# Nanobody design against a Bacillaceae ACT domain-containing protein

The target is an ACT domain-containing protein from Bacillaceae.

Target sequence: MGSACLNFNIRTQFTFTVSDRDLSRILNGLAEESVNINGYFQTLAGKTFNFVRMVVGTSEEERERDIRAVRKVMKHIGVRYKENQVIQLLDSISGVPGQINAIFDTLWCKMQVRAVYLGEDSTIYLDVSNIGYAIRLLSEENPPRCLDV

Starting nanobody, numbered sequentially rather than by an antibody scheme: QVQLVESGGGLVQAGDSLRLACAASGIFSRLNMIGWFRQAPGKEREYIARIITVVDLTYYADSVKGRYTISRDNAKNTAYLQMNSLKPEDTANYYCAASKNISSGTGEEYYDYWGQGTQVTVSS

Backbone model:
Amino acid sequence: MGSACLNFNIRTQFTFTVSDRDLSRILNGLAEESVNINGYFQTLAGKTFNFVRMVVGTSEEERERDIRAVRKVMKHIGVRYKENQVIQLLDSISGVPGQINAIFDTLWCKMQVRAVYLGEDSTIYLDVSNIGYAIRLLSEENPPRCLDV
Amino acid sequence: QVQLVESGGGLVQAGDSLRLACAASGIFSRLNMIGWFRQAPGKEREYIARIITVVDLTYYADSVKGRYTISRDNAKNTAYLQMNSLKPEDTANYYCAASKNISSGTGEEYYDYWGQGTQVTVSS
């Protein structure tokens, strides 16, 4: 049995909370700039706002031009947003049961897991409080699971 | 399309320090992992160190841990390997390598681009 090797990238996640109108303006602005959205999570925040996590580019790369385009669109509309680094897991084999279960149960007792969401081409995005520790744990062949502690 | 050029090699005495540089040029996507390997005469090329560039996470082979430090300068697209307390067994051709993707594995197969190497010779 070969050693399990973690394949991943570090990507920029944009987070923001906006009205329906401003969300439409953001998405249209990105389309006008030819910016692809690879990872996208949207949910209600209160009654009338949208909370969004977004990673732009393709599943293979983050381009500085795309990052600049997001910043330009946000500034033009006047939207407050945050940027942070997230782990993009590249070797997420489609249809394999328990991948998210294994990821979460490796991490939740050791750090804050802020988000887990899917991207294109079966990638998984992880927003965690300690990227280096997460990478180390997920790179182990049989990492201790939180339910087993 | 990506070119890596190492510099800073030379002849030094045991106990000395050297700093190697790896300059990346060409049209490329961001290089997310930069590593250093070395090959002593008659031996296979071995992994020494790597850095995950966006978050500046560093990793080292046990043979150099504590003596070598990898770092980088985003403004210059350059990575550095600071080598301290050099020993004659550190004599090798040192290679810079880079990739767009990151792997937890340390093998050469995880790097897409390679430099030509720079010779480091440590005399007793």
């Amino acid at each position: 049995m070969g050693s399990a090797c973690l394949n991943f990238n570090i990507r920029t996640q944009f987070t923001f909370t906006v009205s329906d109108r401003d969300l439409s303006r953001i998405l249209n602005g990105l389309a006008e700039e030819s910016v692809n959205i690879n990872g996208y999570f949207q949910t209600l925040a209160g009654k009338t706002f949208n909370f969004v996590r977004m990673v732009v580019g393709t599943s293979e790369e983050e381009r500085e031009r795309d990052i600049r385009a997001v910043r330009k669109v946000m500034k033009h509309i006047g939207v407050r947003y945050k940027e942070n680094q997230v782990i993009q897991l590249l070797d997420s084999i489609s249809g394999v049961p328990g991948q998210i279960n294994a990821i979460f149960d490796t991490l939740w007792c050791k750090m804050q897991v802020r988000a887990v969401y899917l991207g294109e081409d079966s990638t998984i995005y992880l927003d965690v409080s300690n990227i280096g520790y997460a990478i180390r744990l997920l790179s182990e062949e049989n990492p201790p699971r939180c339910l087993d502690v | 399309q990506v070119q890596l050029v190492e510099s800073g090699g030379g002849l030094v005495q045991a106990g000395d320090s050297l700093r190697l540089a790896c300059a990346a040029s060409g049209i490329f996507s961001r290089l997310n992992m930069i590593g250093w390997f070395r090959q002593a005469p008659g031996k296979e090329r071995e992994y020494i160190a790597r850095i995950i560039t966006v978050v500046d996470l560093t990793y080292y082979a046990d043979s150099v841990k504590g003596r070598y430090t990898i770092s980088r300068d985003n403004a210059k697209n350059t990575a550095y390997l600071q080598m301290n307390s050099l020993k004659p067994e550190d004599t090798a051709n040192y290679y810079c390598a880079a990739s767009k993707n990151i792997s937890s594995g340390t093998g050469e197969e995880y790097y897409d681009y390679w430099g030509q190497g720079t010779q480091v010779t440590v005399s007793s």

All structures and binding outcomes here are computed predictions, not measurements.

## Around the target's N9 strand

Round 1. What happens when K100T and N101Y are made together in the binder's CDR3?

Result: The variant scores far below the starting design, which remains the running best. Binder N101 hydrogen-bonds to target N9 and rests against target L90, while K100 only grazes the target. The variant cannot be placed reliably. Tyrosine may be too bulky for the asparagine's site, but the effects of the two changes cannot be separated.

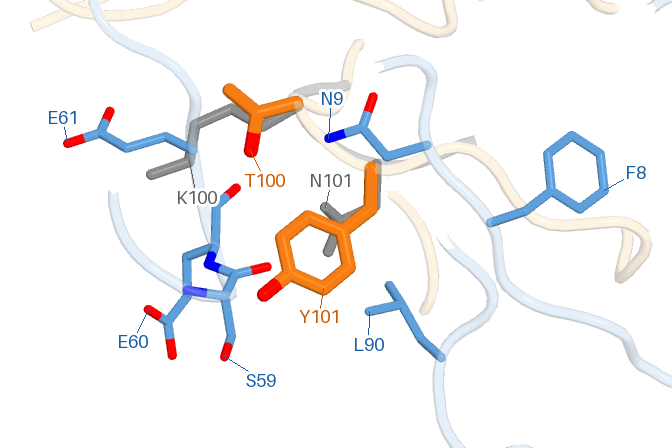
N101Y and K100T near target N9, E61 and L90, with old side chains gray, new ones orange and target residues blue. Only one of the repeated predictions is pictured each time, with dashes for its possible hydrogen bonds; the description keeps to bonds found in a majority of the models.

Round 2. How does N32Q, in CDR1, affect the design?

Result: It is expected to be a stronger binder and becomes the running best. Binder N32 hardly reaches target N9, whereas Q32 packs against it and hydrogen-bonds to the backbone of target I10. The extra methylene probably brings the amide within reach of the strand. Binder R30 also gains a backbone hydrogen bond with target E62, and binder K100 a salt bridge with target E61.

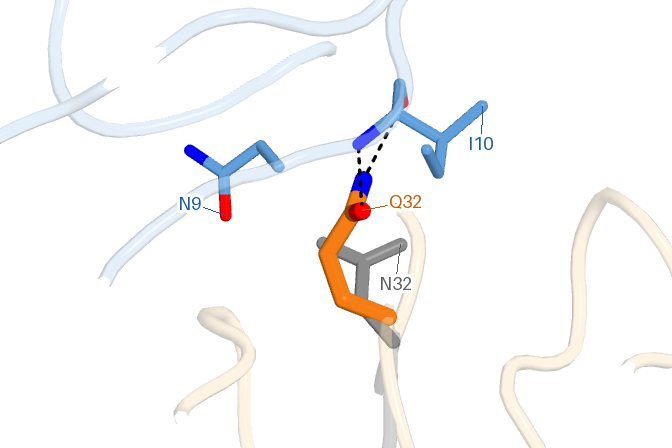
N32Q beside target N9 and I10.

Round 3. What comes of pairing L57F in CDR2 with S103T in CDR3?

Result: This is a much poorer predicted binder than the running best and is dropped. Binder L57 lies against G132 in a target helix, and binder S103 hydrogen-bonds to target N7. Both replacements add bulk and might crowd these sites, though there is no dependable model to check.

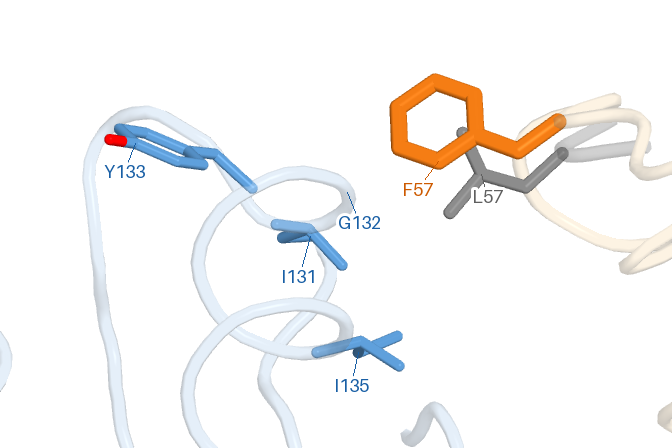
L57F beside target I131, G132 and I135.

Round 4. How does the binder fare with N101D alone?

Result: It scores far below the running best, so N101 stays. The asparagine hydrogen-bonds to target N9 and, in this design, to the backbone of target E60. With aspartate, no clear binding mode emerges. Aspartate is similar in size, so the likely problems are the loss of a hydrogen-bond donor and a negative charge beside the target's acidic E60 to E62 loop.

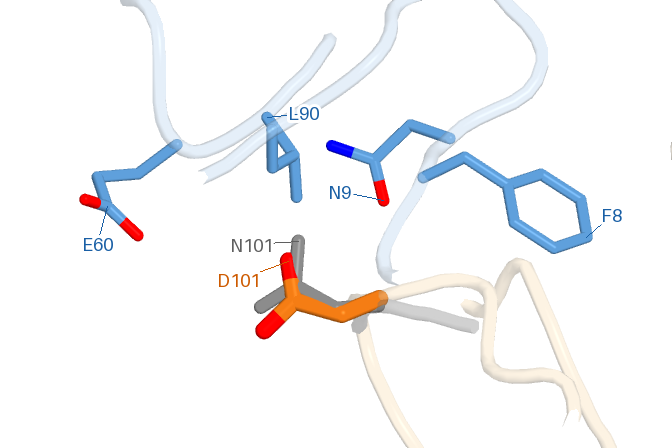
N101D laid onto the earlier design's pose, with target N9, E60 and L90.

Round 5. What do R30N in CDR1 and I102F in CDR3 do together?

Result: A much weaker binder is expected, and neither change is kept. Binder R30 hydrogen-bonds to target T12 and holds target E62 through a salt bridge and a backbone bond. Binder I102 pairs its backbone with target F8 and packs against target F8 and N9. The variant's placement is uncertain, and disruption at either site could be responsible.

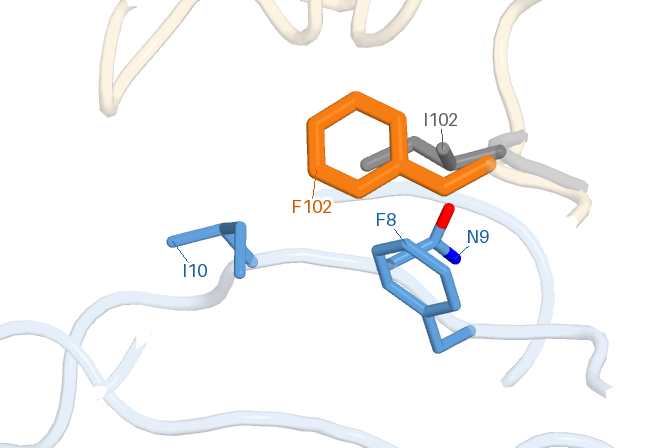
I102F beside target F8, N9 and I10.

## The target's N-terminal segment and nearby helix

Round 6. What follows from I52V in CDR2 with Y110S in CDR3?

Result: The pair scores far below the running best and is discarded. Binder I52 packs against target F8, and binder Y110 against target C5. Both changes shrink a side chain and plausibly remove nonpolar contact, but the complex is too uncertain to show which matters.

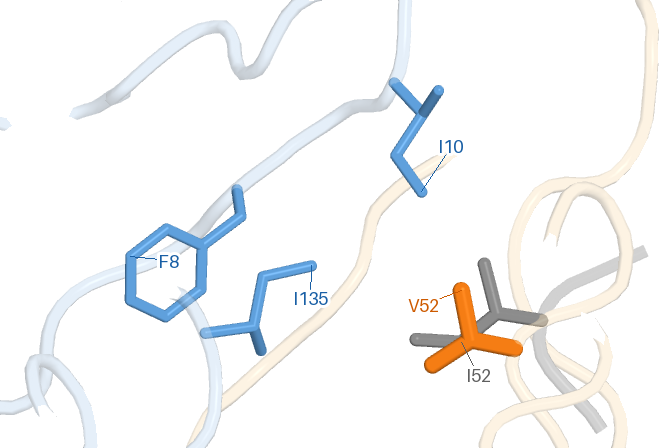
I52V near target F8, I10 and I135.

Round 7. What is the effect of M33Q in CDR1 with G105K in CDR3?

Result: The variant is a much better predicted binder, and both changes join the running best. Binder G105 only brushes target C5, while K105 packs against it and hydrogen-bonds to target S3. Binder I102 loses its packing with target N9. Lysine's reach toward the target's N-terminal loop is a plausible source of the gain. Binder position 33 has no steady target contact before or after, but an indirect contribution cannot be excluded.

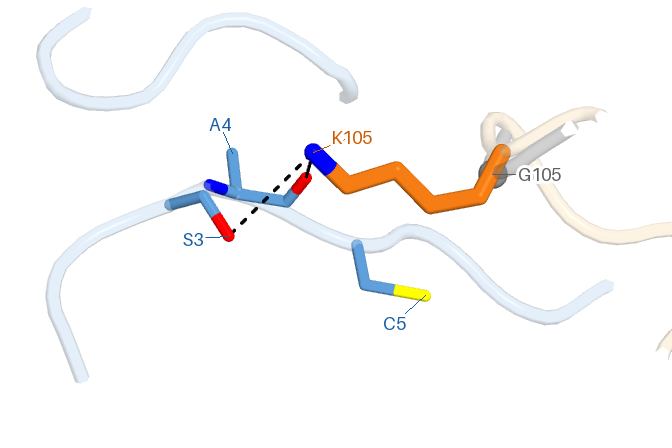
G105K beside target S3, A4 and C5.

Round 8. How does the design respond to L57P in CDR2 and S104Q in CDR3?

Result: It is expected to be a far weaker binder, so the running best stands. Binder S104 sits against target L6 and hydrogen-bonds to its backbone through both main chain and hydroxyl. The variant has no trustworthy pose. Glutamine may be too long for that arrangement, and proline may distort CDR2 where it meets target G132.

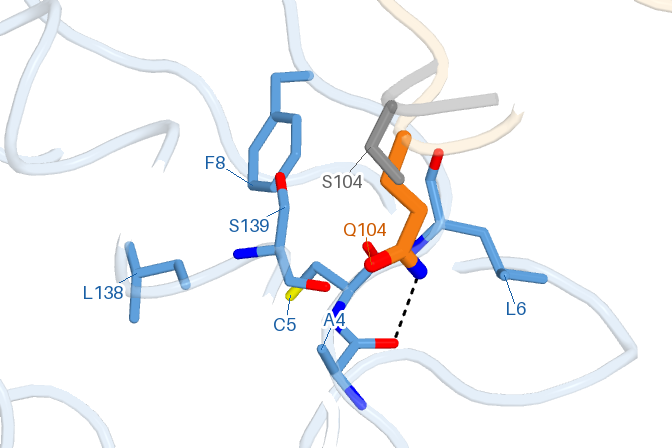
S104Q near target C5, L6 and S139.

Round 9. What about L57Q and S104A at the same binder positions?

Result: This pair also scores far below the running best and is set aside. Alanine lacks the hydroxyl that bonds to target L6, and glutamine puts a polar group where leucine meets target G132. Either could explain why the prediction finds no settled arrangement.

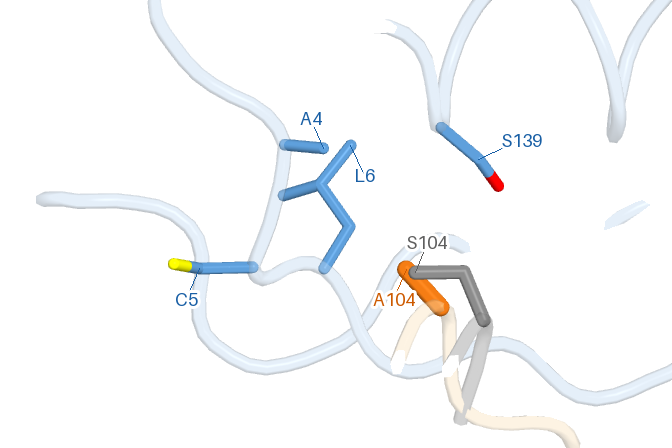
S104A near target C5, L6 and S139.

## The target's acidic loop and Q85

Round 10. Where do F28A and R30T, both in CDR1, leave the design?

Result: It scores about level with the running best, which is retained. Binder position 28 only skims target R63 and E64 with either side chain. Binder T30 gives up arginine's salt bridge to target E62 and hydrogen bond to target T12, but keeps the backbone pairing with E62 and adds a side-chain bond to that backbone. Binder N101 gains a bond to the backbone of target E60. These gains may offset the losses, suggesting that the salt bridge is replaceable.

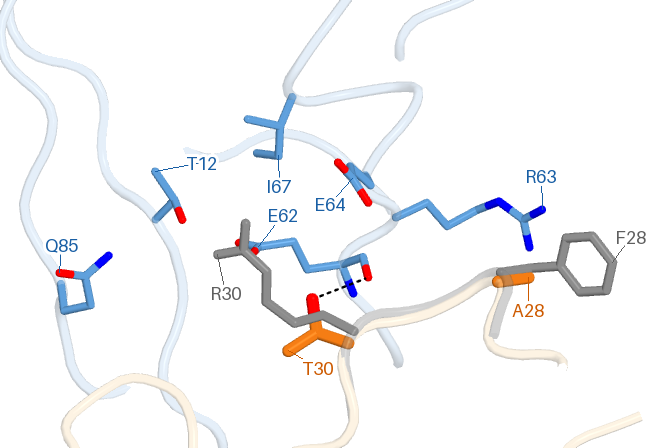
R30T and F28A near target T12, E62, R63 and E64.

Round 11. What happens with V54I in CDR2 and S104Y in CDR3?

Result: The variant is a far poorer predicted binder and is not kept. Binder V54 touches target Q85, and binder S104 is bonded to target L6. The new contacts cannot be modelled with confidence. A tyrosine ring seems unlikely to reproduce serine's close fit, although the larger isoleucine could also contribute.

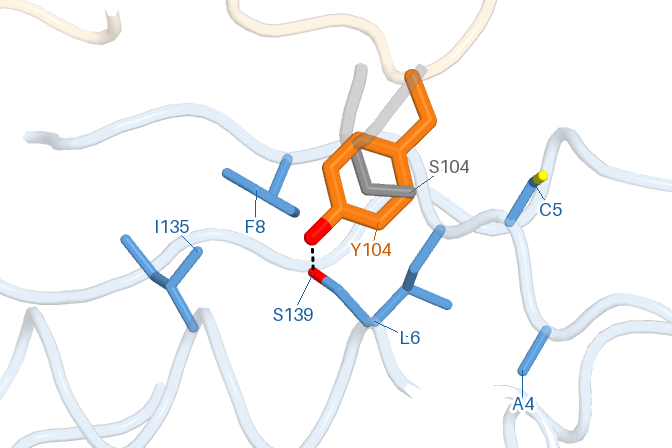
S104Y near target L6, F8, I135 and S139.

Round 12. What happens with V54A in CDR2 and S99N in CDR3?

Result: The variant scores above the running best and replaces it. Binder A54 packs against target I10, where valine contacted target Q85, and binder V55 loses its own contact with I10. Binder N101 gains a bond to the backbone of target E60, and binder I102 recovers its packing with target N9. Neither S99 nor N99 contacts the target steadily. The smaller residue at 54 may let the loops settle closer, though this round does not isolate it.

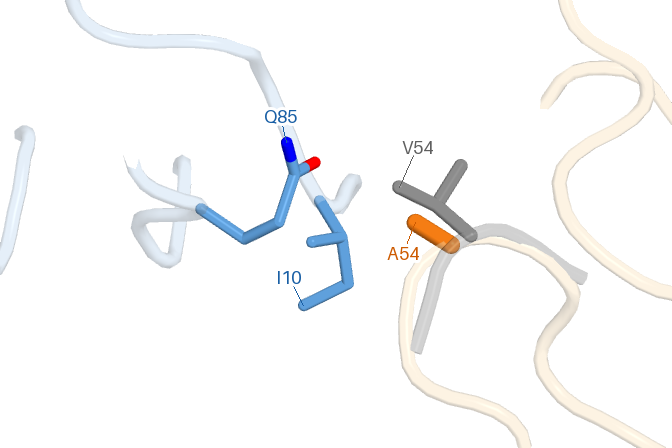
V54A beside target I10 and Q85.

Round 13. How does R30H alone, in CDR1, compare?

Result: It is expected to be a much weaker binder than the running best, so R30 stays. Here the arginine hydrogen-bonds to target T12, Q85 and the I10 backbone, besides its salt bridge and backbone pairing with target E62. Histidine trades all of these for packing and a hydrogen bond with target E61. Binder S29 loses its hold on E61, and binder F28 its backbone bond with target E64, although binder Y110 gains contact with target C5. Since the threonine variant keeps the E62 backbone pairing and is tolerated, a displaced CDR1 seems a likelier cause than lost charge alone.

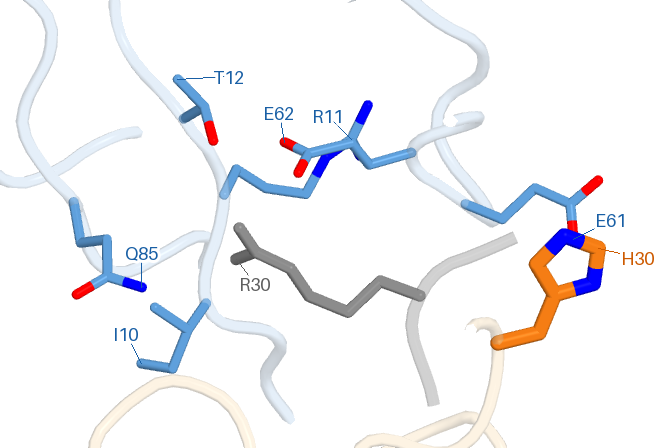
R30H among target I10, T12, E61, E62 and Q85.

## Along target F8 to I10

Round 14. What do I102F and S103A do as neighbours in CDR3?

Result: They score far below the running best and are left out. Binder I102 lies along target F8 and N9, and binder S103 hydrogen-bonds to target N7. No reliable complex is obtained. The ring might disturb the backbone pairing with F8, and alanine has no hydroxyl to offer N7. As in round 5, I102F cannot be blamed alone.

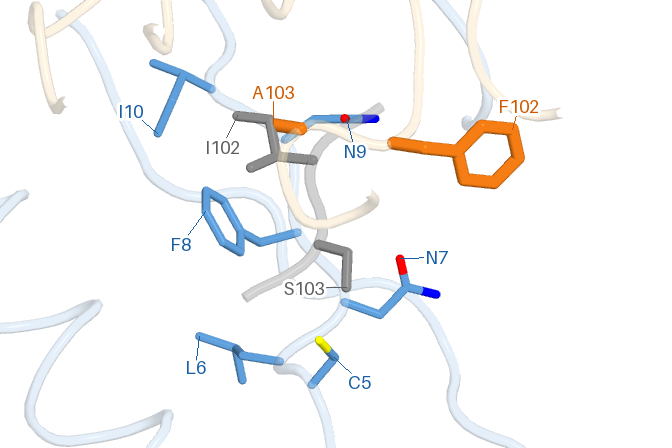
I102F and S103A along target N7, F8 and N9.

Round 15. What is the outcome of Q32N in CDR1 with N101R in CDR3?

Result: This is a much poorer predicted binder, and the running best is unchanged. Shortening binder Q32 presumably forfeits its packing with target N9 and I10 and its bond to the I10 backbone. Arginine complements the acidic loop in charge but may not fit beside target N9 and L90. Without a credible pose, both ideas remain tentative.

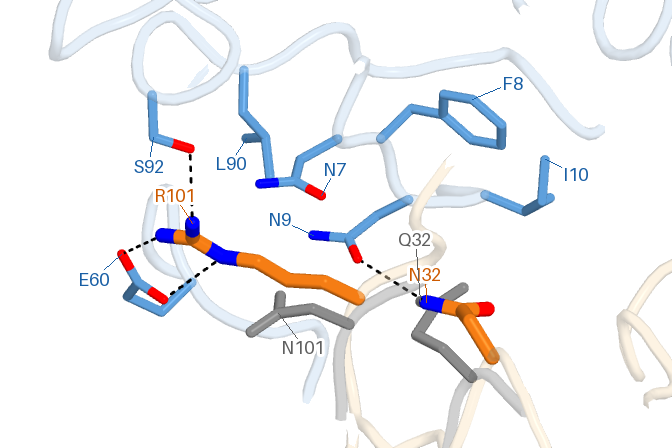
N101R and Q32N near target N9, I10, E60 and L90.

Round 16. How do Y59L in CDR2 and I102M in CDR3 affect the design?

Result: A far weaker binder is expected, and both changes are dropped. Binder Y59 has only marginal contact with target I135, so suspicion falls on binder I102, whose branched shape may suit target F8 and N9 better than flexible methionine. The variant's position is unresolved, however, and Y59 could matter for supporting its own loop.

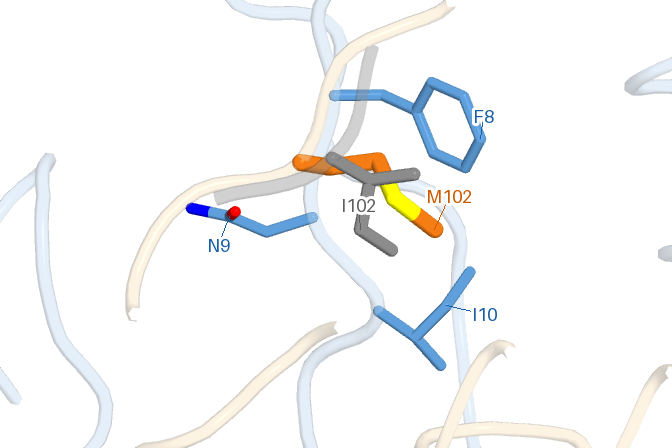
I102M laid onto the earlier design's pose, with target F8, N9 and I10.

Round 17. What does A54V alone do in CDR2?

Result: It scores far below the running best, so A54 stays. Valine contacts target Q85 in place of target I10, and binder F28 loses its backbone bond with target E64. Because binder N99 is still present, this comparison isolates the benefit of alanine in this design. The extra bulk may shift the binder enough to affect CDR1.

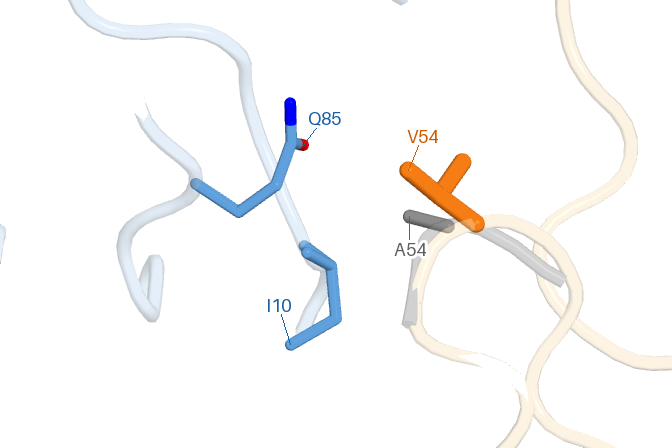
A54V beside target I10 and Q85.

## The whole interface

The best design overall comes from round 12 and carries N32Q, M33Q, V54A, S99N and G105K. It is a far better predicted binder than the start, and its interface is modelled with confidence.

Final sequence: QVQLVESGGGLVQAGDSLRLACAASGIFSRLQQIGWFRQAPGKEREYIARIITAVDLTYYADSVKGRYTISRDNAKNTAYLQMNSLKPEDTANYYCAANKNISSKTGEEYYDYWGQGTQVTVSS

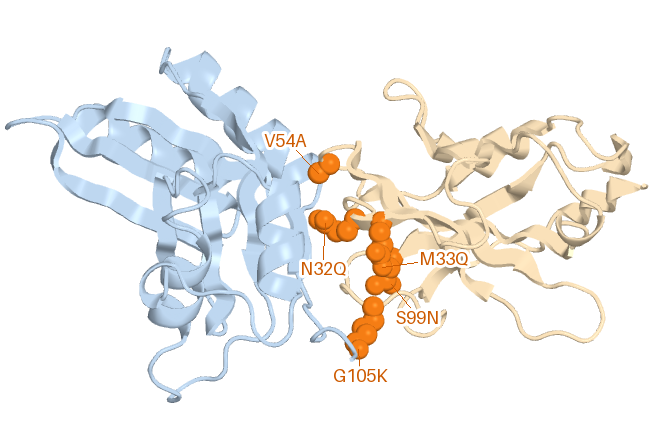
The whole final complex, with the target pale blue, the binder pale orange and side chains that differ from the start as orange spheres.

The predictions favor a binder that follows the target's backbone from L6 to I10. In CDR3, that means a neutral amide at 101, with isoleucine at 102 and small hydroxyl-bearing serines at 103 and 104, though the evidence for those three comes from paired changes. Lysine at 105 is favored together with Q33. It still packs against target C5 in the final design, although its bond to target S3 does not persist.

In CDR1, the predictions favor glutamine at 32, long enough to reach the target I10 backbone, and a residue at 30 that preserves backbone pairing with target E62. Arginine does this, as does threonine alongside F28A. In CDR2, they favor a small alanine at 54 against target I10, with nonpolar I52 and L57 retained against target F8 and G132.

The clearest things to avoid in the binder, each computed as a single change, are aspartate at 101, histidine at 30 and valine at 54. Added bulk from 101 to 104 also looks risky, since every pair that includes it is predicted to bind much more weakly.